User: What is the target, and where does the binder sit?

Model: The target is a UPF0231 family protein from an unclassified Thalassotalea, possibly just one domain of it. The site is largely loops, flanked by helices and strands, and combines hydrophobic side chains with many acidic ones.

User: Here are the starting sequences.

Target: MDYQFTLDFINGQPCAEFNLEHHVFGPWLESEIGTDQSKFNAVQALVNASETRSDKLQLNGKEYSLSIEEGEATVFANIICSDQDLPERLIDDVDNFDMNQTASCGVEDLLEMLSAWHQFW

Binder, a 90-residue minibinder: PSDEEIRASILLQAKIVRQSAEHMESEAFKDLALRFEDLEEWVKRERNLDRVQRVIRRQRRYLRRVLKQEGPEAEKKFKKLVAKFKKLNQ

Backbone model:
């Protein structure tokens, strides 16, 4: 899993680019965690709980959700009906190249990435 | 910050992106300028600020894709234009 963190040159907020296979981790990281310590702690708590549990654990966000099962972390885009009354040009049809609205990694890779993100902000 | 201050900041950022894209040559940037023009108009009328913030994040991700597709020279030129228009809109 390859990633790079930068500051957005328009608004100065942290943003993340991932390799194609892990693309959805970028939007999840930016929108569901950002620089919020409480949200960061909630993800770490989910990982910690997964160490003693084998059943699927899930943390639902506003746009993306995280699940952990058998040492594998999965991020996926939520199904939302937010495009009602949007101008046609603003509907994200081009994002259909990201057929993978889901991505997975080992929980150890997730924790390493989360630590790097936290140190970046 | 108040909801009005957040909305004003979003509108200013969208305006800067539109202005910058209007000074680029490719069809992708011309389409981007039209997209951000529509975004400015929609943000003015959408009452739900959470929805506004969600939609602007999606449009910013779209912008990053356009920059990646157009290449590093286009991205560098676009960044210079953004910096210019940030100063002009102060």
């Amino acid at each position: 899993m390859d990633y790079q963190f930068t500051l957005d040159f328009i608004n100065g907020q942290p943003c993340a680019e991932f390799n194609l296979e892990h693309h959805v981790f970028g939007p999840w990281l930016e929108s569901e965690i950002g620089t919020d310590q409480s949200k960061f702690n909630a993800v770490q708590a989910l990982v910690n709980a997964s160490e003693t549990r084998s059943d699927k654990l899930q943390l639902n966000g506003k746009e993306y959700s995280l699940s952990i099962e058998e040492g594998e972390a999965t991020v996926f885009a939520n199904i939302i009906c937010s495009d009602q009354d949007l101008p046609e040009r603003l509907i994200d049809d081009v994002d259909n190249f990201d057929m993978n609205q889901t991505a997975s990694c080992g929980v150890e890779d997730l924790l390493e990435m989360l630590s790097a993100w936290h140190q970046f902000w | 910050p108040s909801d009005e201050e957040i909305r004003a900041s979003i509108l200013l950022q969208a305006k800067i992106v539109r202005q910058s894209a209007e000074h680029m040559e490719s069809e992708a940037f011309k389409d981007l300028a039209l997209r951000f023009e529509d975004l400015e108009e929609w943000v003015k009328r959408e009452r739900n600020l959470d929805r506004v913030q969600r939609v602007i994040r999606r449009q910013r991700r779209y912008l990053r894709r356009v920059l990646k597709q157009e290449g590093p020279e286009a991205e560098k030129k676009f960044k210079k234009l953004v910096a210019k228009f940030k100063k002009l809109n102060q």

How do they fit together?

Model: All structures and binding outcomes here come from computational prediction, and none is an experimental measurement. Binder helices 1, 3 and 4 surround the target's Phe9 and Ile10. Helix 2 and part of helix 3 cover the target's Leu86, Pro87, Arg89 and Leu90, while helix 3 arginines reach target carboxylates, including Glu17, Glu30, Glu63 and Asp83. This design is the initial baseline.

User: What does R61D/Y62R/F78E/K86L do to the binder?

Model: It is predicted to impair binding severely. In the baseline, binder Arg61 rests on target Pro27, Phe78 on target Phe9, and Lys86 hydrogen-bonds to the backbone of target Phe9 and Ile10; binder Tyr62 has no stable partner. The mutant cannot be placed reliably, so its contacts are unknown. Adding carboxylates near an acidic site and a hydrophobic loop is a plausible cause.

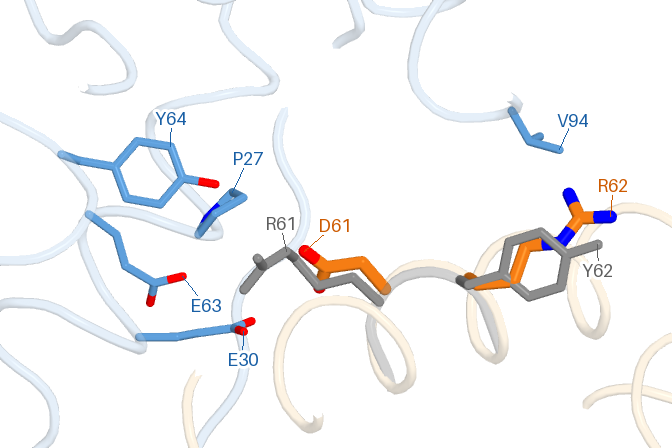
R61D/Y62R overlaid on the baseline pose near target Pro27, Glu30 and Glu63, with old side chains gray, new ones orange and target residues blue. Here and below, any dashes link polar atoms that lie close in one sampled model; the text follows the consensus of the predictions, so the two can differ.

User: How about D50R/R60D/Y62W/K86V?

Model: This is computed to be highly unfavorable, again without a dependable pose. Binder Asp50 only grazes target Lys62, and binder Arg60 grazes target Asp8 and Asn11. An aspartate at 60 might repel Asp8, and valine at 86 cannot make lysine's side-chain hydrogen bonds, but the effects cannot be separated.

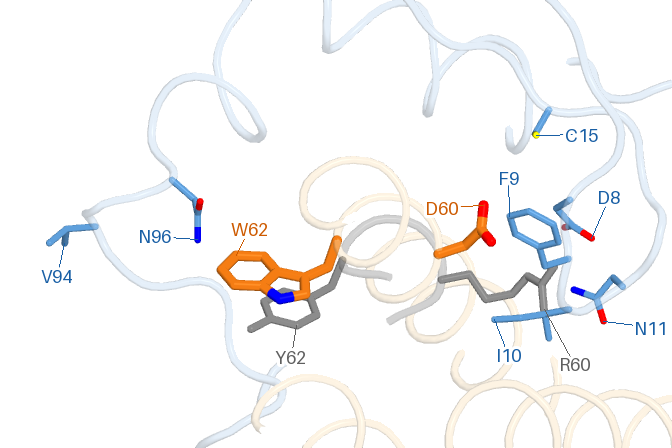
R60D/Y62W near target Asp8, Phe9, Ile10 and Asn11.

User: And L39F/R64Y/K68E/F78H?

Model: The mutant is predicted to diminish binding sharply. Binder Phe39 and His78 still contact target Leu90 and Phe9, respectively. Binder Tyr64 hydrogen-bonds to target Asp8 and touches Phe9, but gives up arginine's salt bridges to Glu17 and Glu30, and binder Glu68 loses lysine's bridge to Glu17. The lost charge pairing probably outweighs the gains, even with binder Arg60 now reaching Glu30.

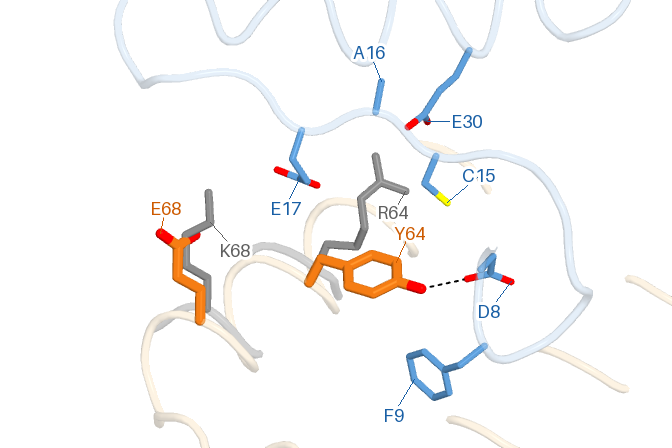
R64Y/K68E beside target Asp8, Phe9, Glu17 and Glu30.

User: What happens with D31E/D38N/Q59G/L67K?

Model: It is predicted to be very damaging. Binder position 31 loses a marginal contact with target Arg89, and neutral Asn38 loses aspartate's salt bridge to that residue. Binder Gly59 has no side chain to cover target Leu90 or bond to its backbone. Binder Lys67 still meets target Phe9, but brings charge to a hydrophobic spot. Any of these may contribute.

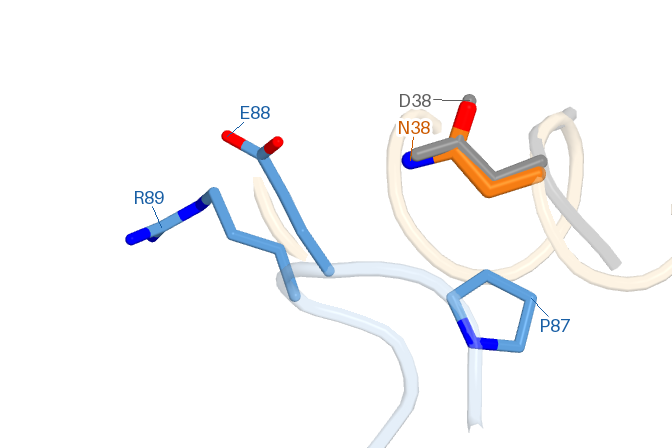
D38N near target Pro87, Glu88 and Arg89.

User: What about R45H/R65G/K79A/V82A?

Model: That is computed to be unfavorable. Binder positions 45 and 65 lose only glancing contacts. Both alanines still touch target Phe9, but position 82 no longer reaches target Ile10, and binder Lys86 loses its hold on that loop. Smaller side chains may support the loop less well, and glycine may destabilize helix 3.

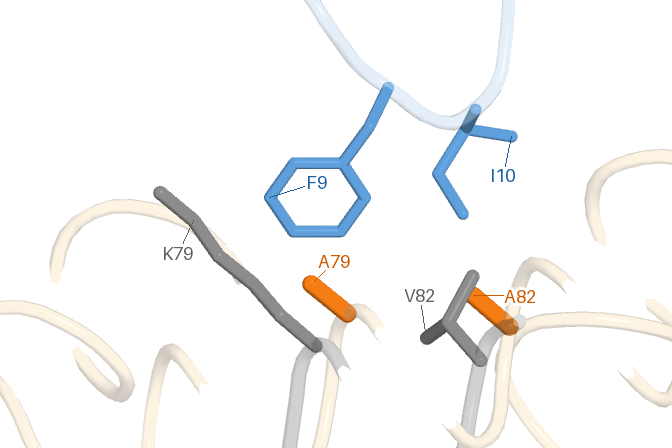
K79A/V82A beside target Phe9 and Ile10.

User: What does L34F do?

Model: It is predicted to be tolerated, with binding about unchanged. Binder Phe34 lies against target Arg89 as leucine does, although binder Arg35 stops packing there. Either hydrophobic side chain seems adequate, and the baseline keeps leucine.

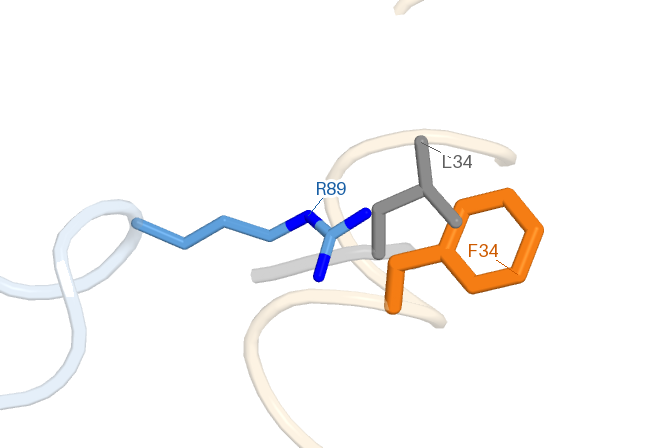
L34F next to target Arg89.

User: And L39Q?

Model: Predicted binding stays much the same. Binder Leu39 packs against target Leu90, whereas glutamine only brushes it. That contact appears dispensable, perhaps because binder Trp42 and Gln59 also cover Leu90. The mutation is not kept.

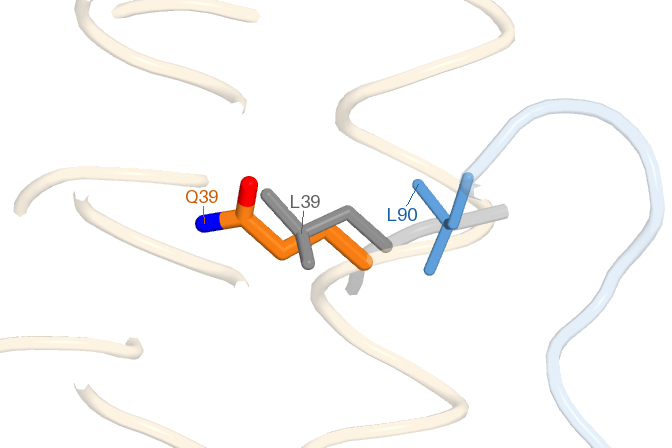
L39Q next to target Leu90.

User: How does K79R fare?

Model: It is computed to be neutral and is not adopted. Lysine and arginine at binder position 79 both lean on target Phe9, presumably through their similar aliphatic stems.

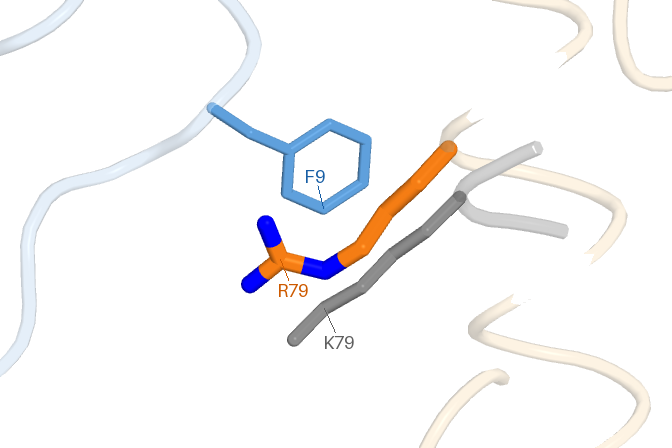
K79R beside target Phe9.

User: What about W42I/Q59F/Y62I/K79V?

Model: Together they are predicted to impair binding greatly. Binder Ile42 retains target Leu90 but loses tryptophan's reach to Leu86 and Pro87. Binder Phe59 touches Leu90 without glutamine's backbone hydrogen bond. Binder Ile62 gains contact with target Asp92, and Val79 stays on target Phe9. Binder Arg51 and Arg58 also lose hydrogen bonds, suggesting a looser fit along this target loop.

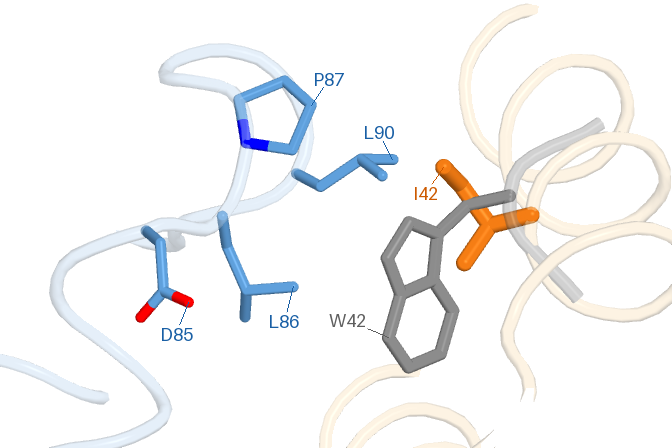
W42I beside target Leu86, Pro87 and Leu90.

User: And R60L/Y62S/R64E/R65L?

Model: The mutant is computed to be strongly unfavorable, and no trustworthy pose emerges. It strips arginines from binder helix 3 and reverses the charge at 64, which pairs with target Glu17 and Glu30 in the baseline. Poorer charge complementarity is a reasonable inference.

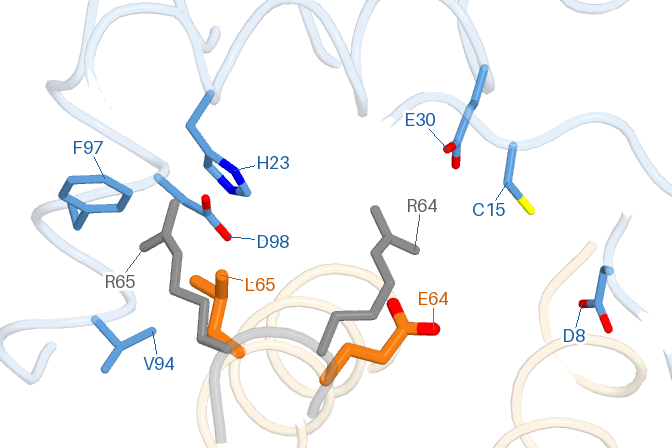
R64E/R65L near target Asp8, Cys15, Glu30 and Val94.

User: What does Y62F do alone?

Model: It is predicted to be tolerated, without a gain. Removing the hydroxyl leaves binder Phe62 against target Asp92, where tyrosine has no lasting contact. A nonpolar ring probably offers an aspartate little, and tyrosine stays.

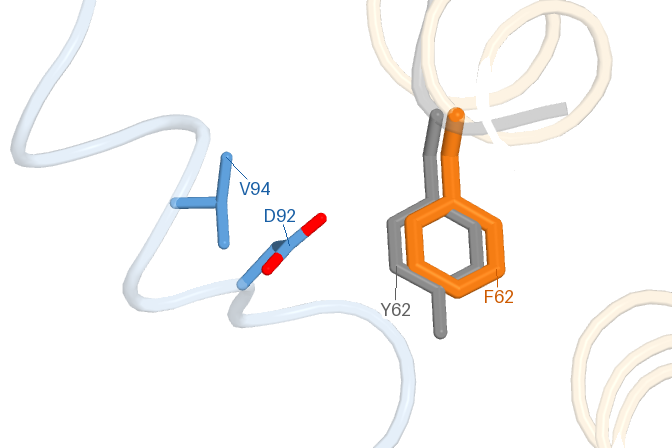
Y62F near target Asp92 and Val94.

User: How about L63V?

Model: This mutation is predicted to improve binding, and the mutant becomes the baseline. Binder Val63 packs against target Ile10, just as leucine does, so that contact does not explain the gain. The shorter side chain may let helix 3 settle more comfortably against the loop.

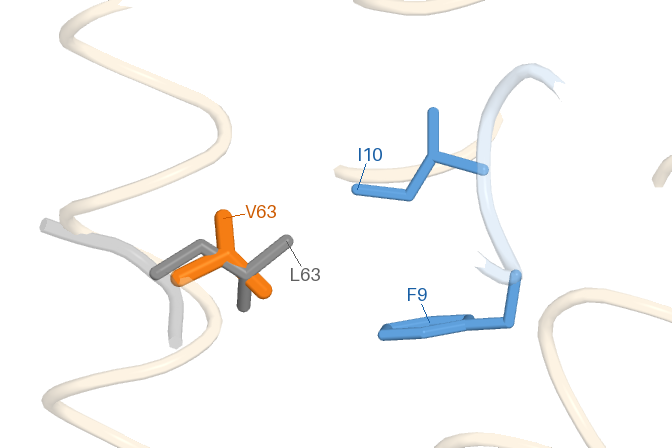
L63V beside target Phe9 and Ile10.

User: And E25P?

Model: Its computed effect is negligible. Binder position 25 lies in a loop, and neither glutamate nor proline engages the target consistently. The baseline remains the L63V design.

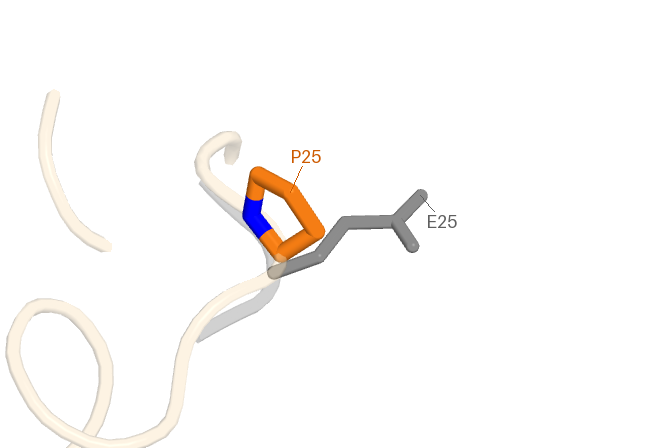
E25P, with no target residue near enough to draw.

User: What happens with R35E/R58G/R60Q/Q69Y?

Model: It is predicted to diminish binding substantially. Binder Glu35 loses arginine's hydrogen bond to the target Arg89 backbone and sits near the like-charged Asp93. Binder Gly58 forfeits salt bridges to target Glu63 and Asp83 and a hydrogen bond to Ser82. Binder Gln60 bonds to target Asn11 but loses the current baseline's bridge to Asp8, while position 69 stays unengaged. Again, the loss of positive charge is a likely cause.

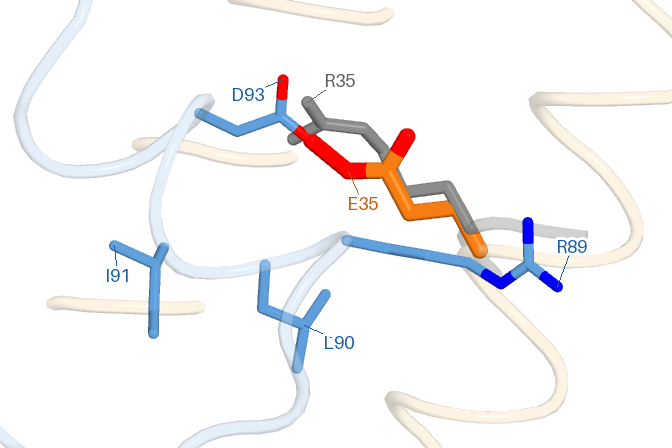
R35E near target Arg89, Leu90 and Asp93.

User: What about L34V/L39A/R51H/Q59H?

Model: This combination is predicted to be highly damaging. Binder Val34 and Ala39 scarcely reach target Arg89 and Leu90. Binder His51 trades arginine's hydrogen bonds to the backbone of target Ser82 and Gln84 for one to Asp83. Binder His59 touches Leu90 but no longer bonds to its backbone. Shorter hydrophobic side chains and lost backbone bonds may jointly weaken the fit.

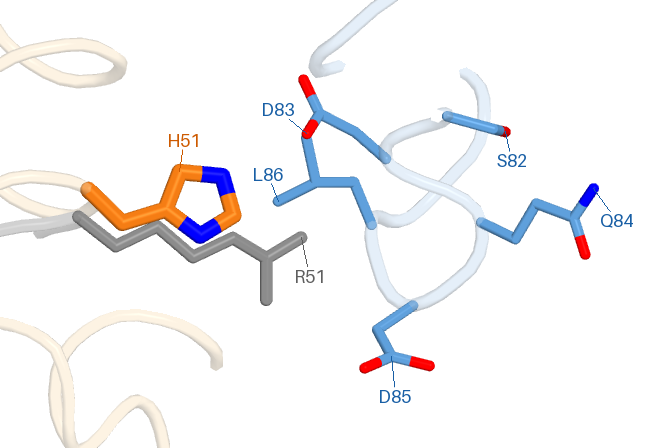
R51H beside target Ser82, Asp83 and Gln84.

User: And R35Y/Q59L/R64A/K86R?

Model: It is computed to be very unfavorable, with no reliable placement on the target. In the baseline, binder Arg35, Gln59 and Lys86 all hydrogen-bond to target backbone, and Arg64 pairs with target Asp8, Glu17 and Glu30. Changing them together may remove too many anchors, so this says little about K86R alone.

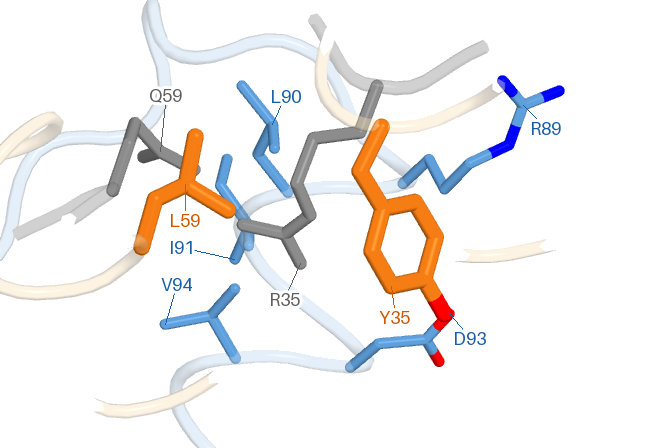
R35Y/Q59L near target Arg89, Leu90 and Asp93.

User: How does R65S/L67V/Q69R/E75A fare?

Model: It is predicted to boost binding, and all four mutations enter the baseline. Binder positions 65, 69 and 75 have no persistent target contact before or after. Binder Val67 touches target Phe9 more lightly than leucine does, while binder Val63 now packs against that ring. Repacking around Phe9 or the higher net positive charge could help, but no single mutation can be credited.

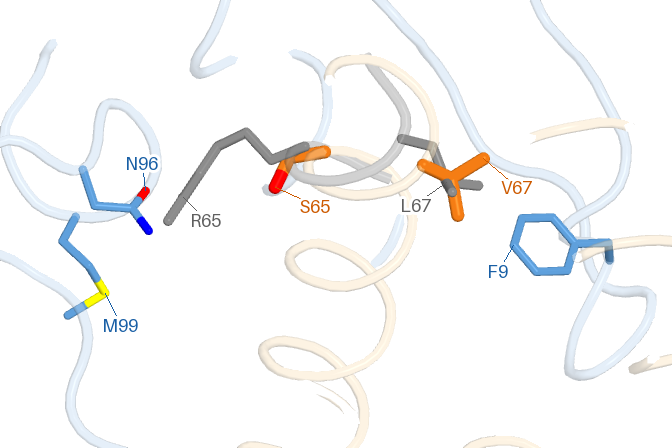
R65S/L67V near target Phe9, Asn96 and Met99.

User: And Y62H?

Model: Binding is predicted to be essentially unchanged. Neither tyrosine nor histidine at binder position 62 holds a target contact, which fits the neutral prediction for phenylalanine. Tyrosine is retained.

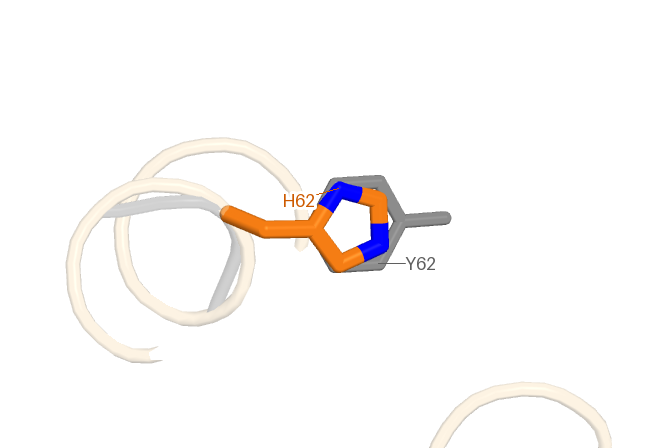
Y62H, with no target residue close enough to show.

User: Which design is best overall?

Model: The one carrying L63V/R65S/L67V/Q69R/E75A. It is predicted to bind better than the starting design, and its interface is modelled with confidence.

Its sequence is: PSDEEIRASILLQAKIVRQSAEHMESEAFKDLALRFEDLEEWVKRERNLDRVQRVIRRQRRYVRSVVKREGPEAAKKFKKLVAKFKKLNQ

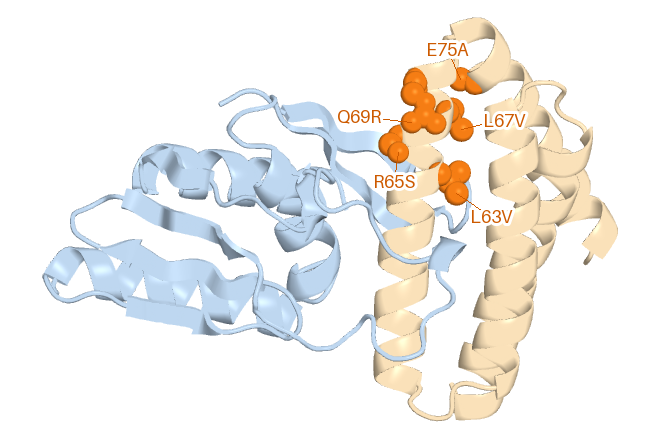
The final complex, with the target pale blue, the binder pale orange and side chains that differ from the start as orange spheres.

User: So what does this target want from a binder?

Model: The predictions favor a nonpolar cradle for target Phe9 and Ile10, formed by binder Val17, Val63, Phe78 and Val82 with help from Gln13 and Lys79. Valine is preferred to leucine at 63, and binder Lys86 secures the loop's backbone.

Along the target loop from Asp83 to Asp92, they favor keeping binder Trp42 over target Leu86 and Pro87, and binder Asp38 paired with target Arg89. Hydrogen-bonding side chains at binder Arg35, Arg51 and Gln59 grip the backbone there. The target's acidic residues call for positive partners, notably binder Arg57, Arg58 and Arg64.

Binder positions 25, 34, 39, 62 and 79 tolerate the single substitutions tried. The predictions argue against stripping interface arginines, putting carboxylates beside acidic target residues, or giving up backbone hydrogen bonds. Every mutant altering binder Gln59, Arg60, Arg64 or Lys86 is predicted to bind far worse, though each carries other mutations too, so the individual importance of these positions remains an inference.